# Minibinder replacements against a Streptomyces 3-oxoacyl-ACP synthase III family protein

The binder covered a surface formed by the C-terminal strands and neighboring helices of a Streptomyces 3-oxoacyl-ACP synthase III family protein. It met this surface mainly with its second strand and its helix. All structures and effects described here were computed, and none was measured by experiment.

Target sequence: MNGKKVAAYFHDVFPRIVEELIQLSGLPLNEIDLVIPHQANPRMLRALSLELGISASQLVVTADTFGNTGAASIPMAFHVAREQGRLHPESTVLRAAVGAGMSWAGTLQRWL

Starting binder: MIIYIRRNDLVFVGPIVLDPSLSREERKAEITRFLRAMLGEDVRVRVELDEDGNIARVEVEDN

Predicted structure:
Amino acid sequence: MNGKKVAAYFHDVFPRIVEELIQLSGLPLNEIDLVIPHQANPRMLRALSLELGISASQLVVTADTFGNTGAASIPMAFHVAREQGRLHPESTVLRAAVGAGMSWAGTLQRWL
Amino acid sequence: MIIYIRRNDLVFVGPIVLDPSLSREERKAEITRFLRAMLGEDVRVRVELDEDGNIARVEVEDN
């Protein structure tokens, strides 16, 4: 039950994180090179991303690579994307995380 | 809220929404936890809050 609550919460919050980062940065969605969400259900992540206009080339999902257990974290997903040659100097990387309670956070980073 | 984080001349822009019931020290700890959860457990994070308990500055450094 707790895992389902976290996944449902992230589903509701992820679009807000993306929209707020676009508004705050002035960087349009299509200029963000990588989007690395909290590594939840990969089918849900892909479907939600598609609805938001996030392409498969932008999205990083590692559950397909590592299976369904504990290894899927945002730093690990970043590492996987780098190993796959998806990260270059000046790449822009959006990250989205949720915490306990009503807490959530996102970052937008230009990688050098 | 925009948070500028410099790391190898990188600029970070991040909204961080926190539970409003958190104390000043709990807010700093939670911000640190989020940044480590996103950027890696080995990053060093320094958080400054303004008079109202809102984020004034966040610095992130590699180890």

Replacements always refer to the binder. Each round was made from, and compared with, the parent sequence, meaning the best design up to then.

## Round 1: D19T/L39W

Loop residue D19 hydrogen-bonded through its backbone to target S103, and helix residue L39 lay against target R95. The variant ranked level with the parent sequence and was not kept. T19 added hydrogen bonds to target G101 and S103, and W39 reached target T107, without net benefit.

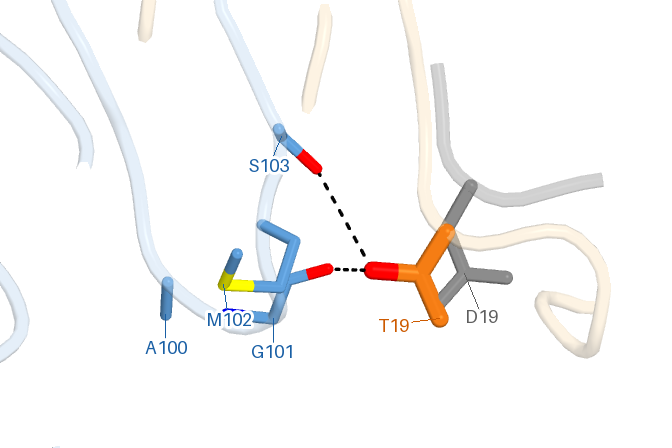
D19T beside target A100, G101, M102 and S103, with the old side chain gray, the new one orange and the target's residues blue. Throughout, dashed lines are the polar contacts of just the one model drawn; a bond that most other predictions lack is treated as absent in the text.

## Round 2: V11I

V11, in the second strand, grazed target L108, Q109 and R110. The ranking hardly moved, so valine stayed. Isoleucine made the same faint contacts, suggesting that its extra carbon found nothing to fill.

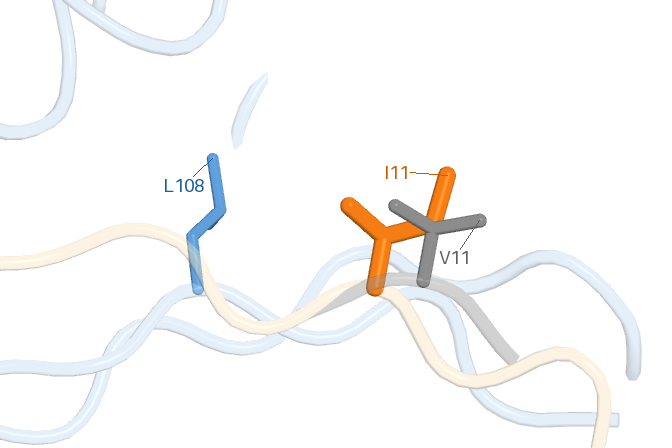
V11I near target L108.

## Round 3: F34Q/A37G/M38I

In the helix, F34 covered target A97, V98, G99, S103, W104 and A105, while A37 brushed target I74 and P75. M38 lay across target R95, A97, A105, G106 and T107, with a backbone hydrogen bond to R95. This variant ranked far lower and was discarded.

It could not be placed reliably on the target. Polar glutamine probably suited the largely nonpolar patch poorly, and glycine and β-branched isoleucine may have weakened the helix, but the effects could not be separated.

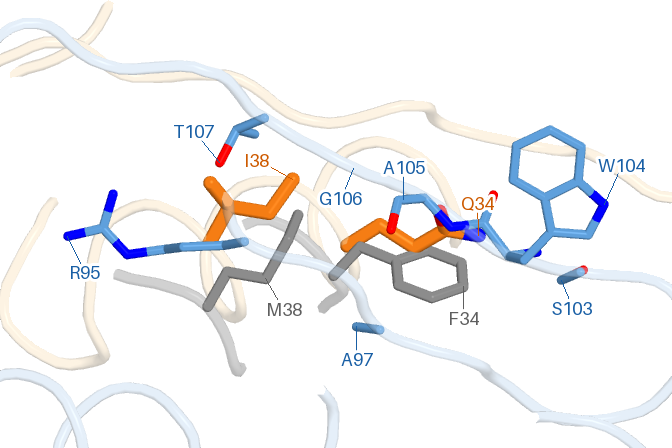
M38I and F34Q laid onto the earlier design's pose, with target R95, A97 and S103 through T107.

## Round 4: F34L

Only F34, which spanned target A97 to G99 and S103 to A105, was replaced. Leucine outperformed it in silico and entered the parent sequence.

L34 retained target A97, V98, W104 and A105. Binder E30 gained a hydrogen bond to the target A100 backbone and contact with S103, while binder M38 reached target A96. A smaller hydrophobic side chain may have let the helix settle differently.

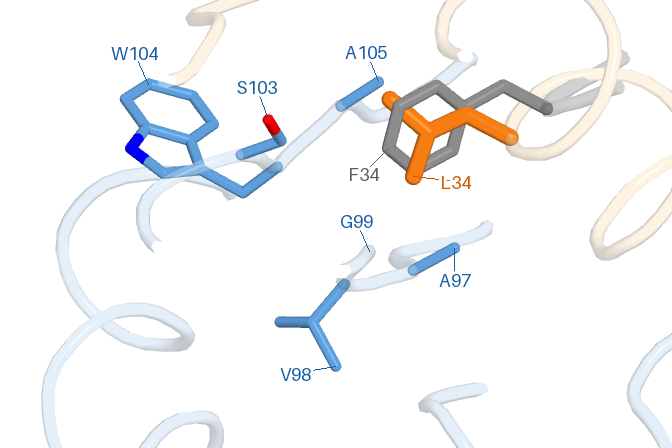
F34L against target A97, V98, G99, S103, W104 and A105.

## Round 5: I16M/R36E/A37E

Strand residue I16 rested on target A105. In the helix, R36 skimmed target P75, and A37 skimmed I74 and P75. The combination underperformed in silico and was dropped.

M16 still met A105, E36 had no lasting contact, and E37 only grazed target I74, P75, A97 and V98. Binder E30 lost its bond to target A100, and L34 lost target W104. Placing a charge beside nonpolar residues was one plausible cost.

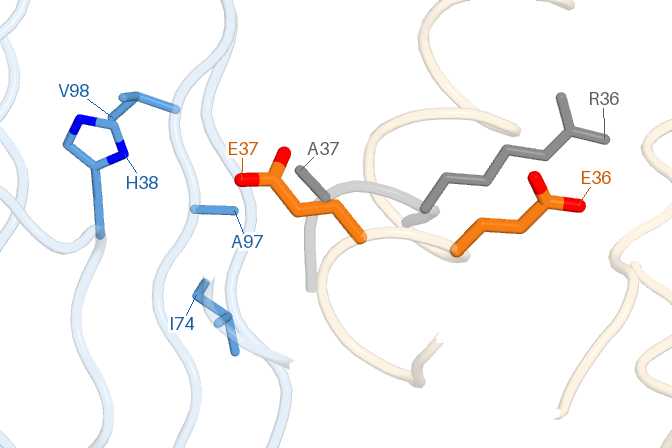
A37E and R36E with target H38, I74, A97 and V98.

## Round 6: G14Y/P15W

G14 made slight contact with target L21, L24 and G106, and P15 leaned on target E20. The pair ranked about the same as the parent sequence, which was retained.

Y14 met target T107, while W15 touched target I17, E20, L24 and W104 and made a backbone bond with G106. However, binder L34 lost target A97 and V98, so gains along the strand may have been offset at the helix.

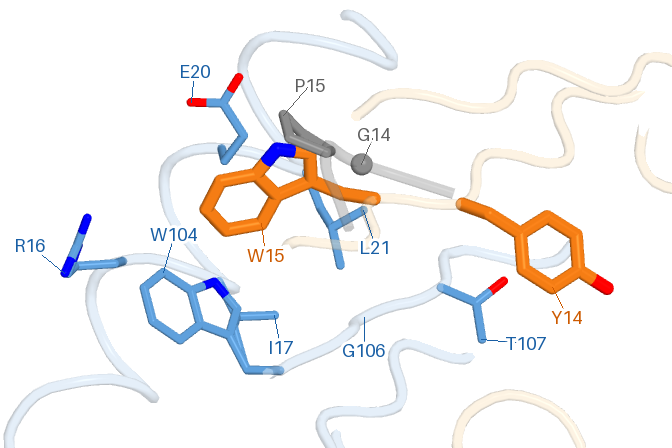
P15W and G14Y with target R16, I17, E20, L21, W104, G106 and T107.

## Round 7: P15V/V17N

P15 touched target E20, while V17 lay against target W104 and paired with its backbone. The variant ranked higher, and both replacements were carried forward.

V15 contacted target E20, L21, W104 and G106, pairing with the G106 backbone. N17 kept the W104 interactions and added a hydrogen bond to the target M102 backbone. Binder V13 also paired with target L108, and F12 met target Q109. Valine favors β-strands and, unlike proline, has a backbone NH, which may have helped extend the pairing, though asparagine could share the credit.

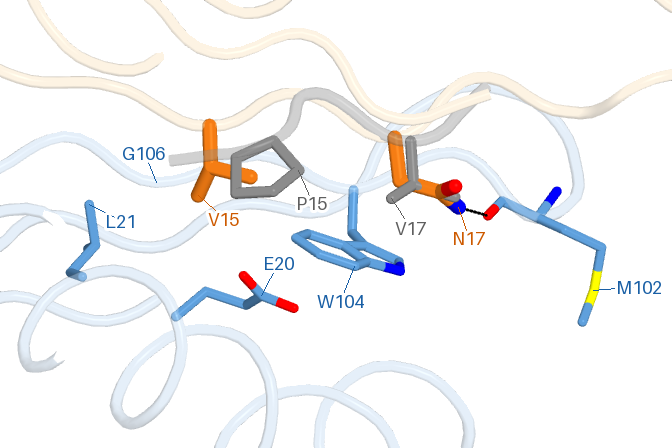
P15V and V17N with target E20, L21, M102, W104 and G106.

## Round 8: I5V/G14A/L34A

I5 had no persistent target contact, G14 brushed target L21, L24, G106 and T107, and L34 sat on target V98 and A105. Together the replacements ranked lower, and none was kept.

V5 stayed clear of the target, A14 grazed G106 and T107, and A34 only just reached A105. Binder D19 and E30 lost their hydrogen bonds to target S103 and A100. Alanine was probably too short to seat the helix.

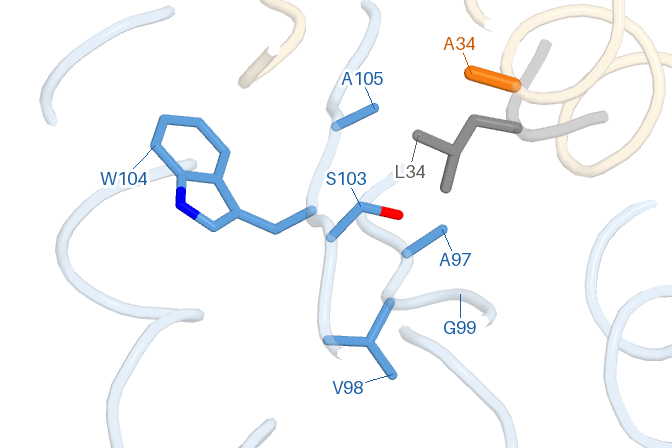
L34A facing target A97, V98, G99, S103, W104 and A105.

## Round 9: L18F/L34A

Loop residue L18 lightly touched target S103, and L34 again started against target V98 and A105. The design underperformed by a wide margin and was set aside.

F18 remained marginal, and A34 again scarcely reached A105. The same D19 and E30 bonds disappeared, although E30 found one to target S103. The repeat pointed toward L34A, but the contacts did not explain the steeper drop.

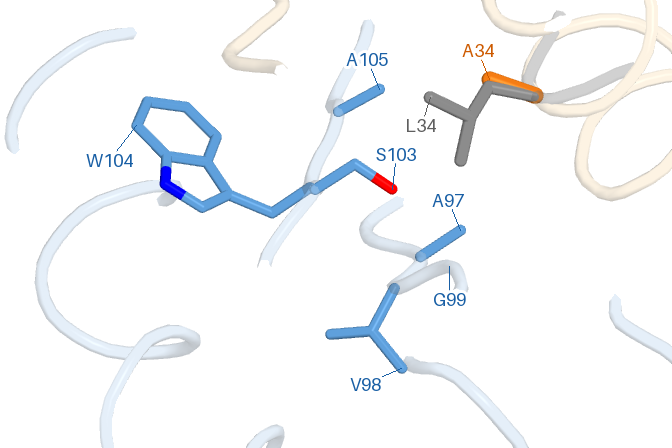
L34A with target A97 through G99 and S103 through A105.

## Round 10: I3F/V13Y/L34F

I3 made no steady contact, V13 touched target L24 and L108 and paired with the L108 backbone, and L34 met target V98 and A105. This set outperformed the parent sequence in silico and replaced it.

F3 reached target T107. Y13 kept the backbone pairing and lay against target L24, S25 and R110. F34 recovered its original broad patch, although binder E30 lost its contacts. Binder R6 and D9 engaged the target's C-terminus, with D9 touching W111 and pairing with L112. Since leucine had ranked above phenylalanine in round 4, the gain may have come from the other replacements or from the changed context.

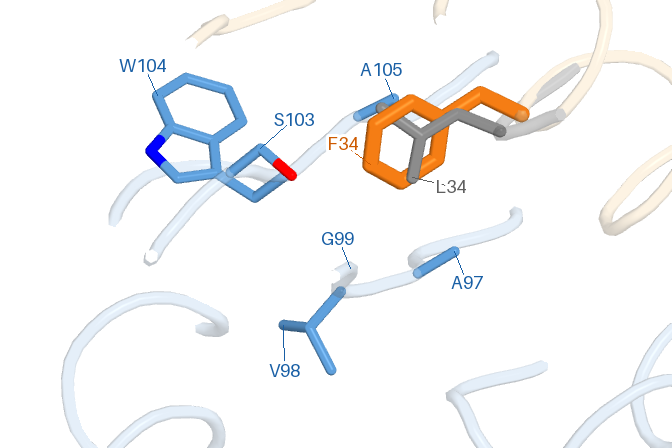
L34F over target A97, V98, G99, S103, W104 and A105.

## Round 11: N17L/M38A

N17 touched and paired with target W104, while M38 stretched over target R95, A97 and A105 to T107. The result ranked much lower, leaving the parent sequence unchanged.

L17 preserved the W104 interactions, but A38 merely brushed target I74, P75 and R95, and the backbone bond to R95 was gone. Binder F3 also lost target T107. Removing methionine's long, flexible, nonpolar side chain was the likelier cause.

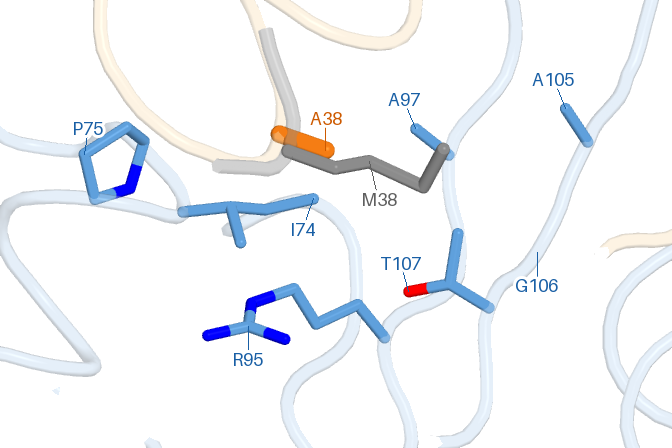
M38A with target I74, P75, R95, A97, A105, G106 and T107.

## Round 12: D9W/G14Y/M38S

D9 touched target W111 and paired with L112, G14 grazed target L21, L24, G106 and T107, and M38 covered the patch between target R95 and T107. In silico, the variant underperformed heavily and was not adopted.

W9 kept W111 but lost the pairing, Y14 met T107, and S38 made only faint contact with R95 and T107. Binder L39 lost target R95. G14Y had been tolerated alongside P15W, so suspicion fell more on the shortened residue 38, with W9 possibly contributing.

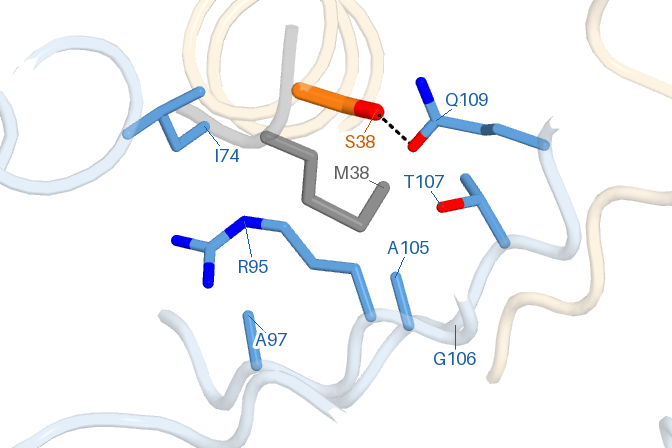
M38S with target I74, R95, A97, A105, G106, T107 and Q109.

## Round 13: D9N/V11L

D9 and V11 paired with the backbones of target L112 and R110 and lay against W111 and L112, respectively. The variant ranked higher and became the parent sequence.

N9 and L11 made the same contacts, and binder L10 lost target Q109, so the contacts did not explain the gain. Removing a negative charge near the target's C-terminal carboxylate may have helped, as may a closer fit by leucine.

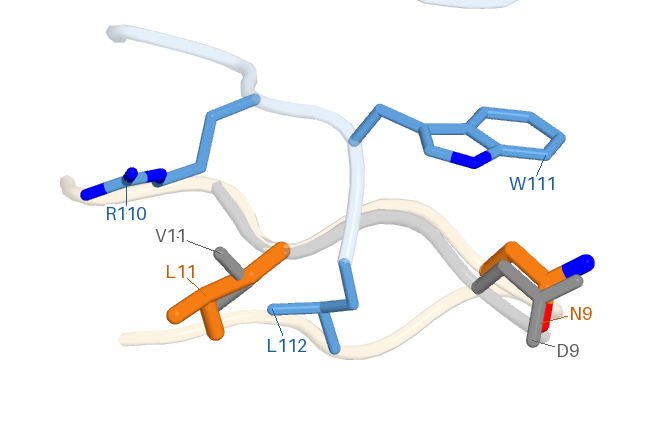
V11L and D9N beside target R110, W111 and L112.

## Round 14: L11Y/A37Y

L11 paired with target R110 and touched L112, while A37 skimmed target I74 and P75. The two tyrosines underperformed in silico, and neither was retained.

Y37 hydrogen-bonded to target H38 and rested on I74 and A97, but Y11 had no stable contact. Binder R6 and N9 lost target L112 and W111, respectively. Disturbing this end of the strand apparently outweighed any benefit at the helix.

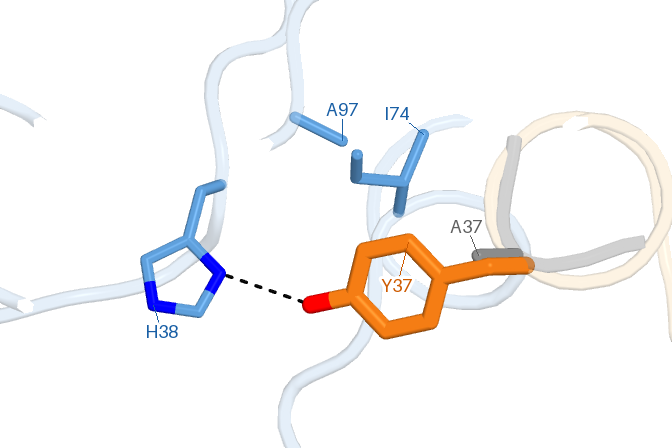
A37Y near target H38, I74 and A97.

## Round 15: F3L/L11F

F3 lay on target T107, and L11 held target R110 and L112. This pair ranked far below the parent sequence and was dropped.

L3 lost contact. F11 moved to target L24 and S25 and paired with L108, the place previously held by binder Y13, while N9 lost target W111 and L112. The strand appeared to have slipped by two residues, perhaps because the ring fitted poorly in leucine's place.

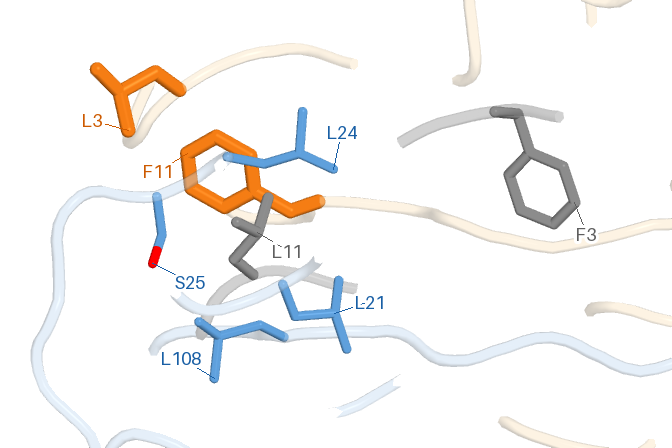
L11F and F3L, with the old binder laid onto the new pose and target L21, L24, S25 and L108 drawn.

## Round 16: I2H/R6M/L11Y

I2 touched target L24, R6 touched target L112, and L11 paired with target R110 beside L112. The variant underperformed sharply in silico and was not kept.

H2 only grazed target R16 and W104, and M6 made no lasting contact. Y11 shifted to target L24, S25 and L108, and binder N9 again lost the C-terminus. Every variant with an aromatic residue 11 had ranked lower, implicating the ring, although none tested it alone.

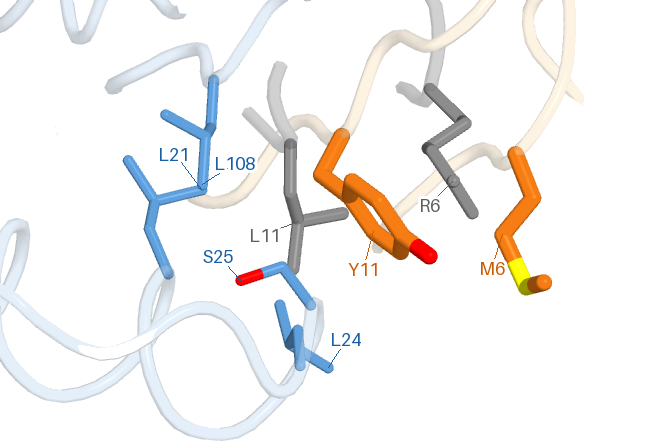
L11Y and R6M, with the old binder laid onto the new pose and target L21, L24, S25 and L108 drawn.

## The final design

The round 13 design was the best overall. It carried I3F/D9N/V11L/V13Y/P15V/V17N, ranked far higher than the start and had a confidently predicted interface.

Final binder: MIFYIRRNNLLFYGVINLDPSLSREERKAEITRFLRAMLGEDVRVRVELDEDGNIARVEVEDN

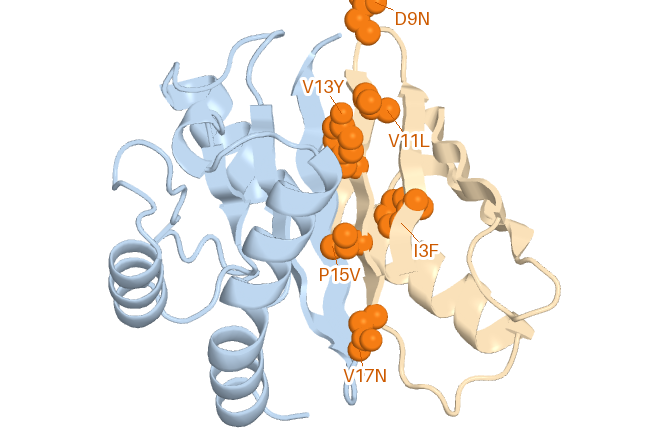
The final complex, with the target pale blue, the binder pale orange and side chains that differ from the start as orange spheres.

## What the predictions favored

The predictions favored continuous backbone pairing, with binder residues 9, 11, 13, 15 and 17 facing target L112, R110, L108, G106 and W104. The preferred combination had neutral asparagine at 9, aliphatic leucine at 11, tyrosine at 13 against target L24 and S25, strand-forming valine at 15, and asparagine at 17 within reach of the target M102 backbone. Phenylalanine at 3 added contact with target T107. These choices all arrived in groups, so their individual worth remained uncertain.

On the helix, the predictions favored large hydrophobic side chains over the target's small, nonpolar residues around A97 and A105: leucine or phenylalanine at 34, and methionine at 38. They argued against small or polar residues at either position, aromatic rings at 11, and, more tentatively, glutamates at 36 and 37. Added contacts did not by themselves raise the ranking, especially when the helix or the strand pairing lost ground.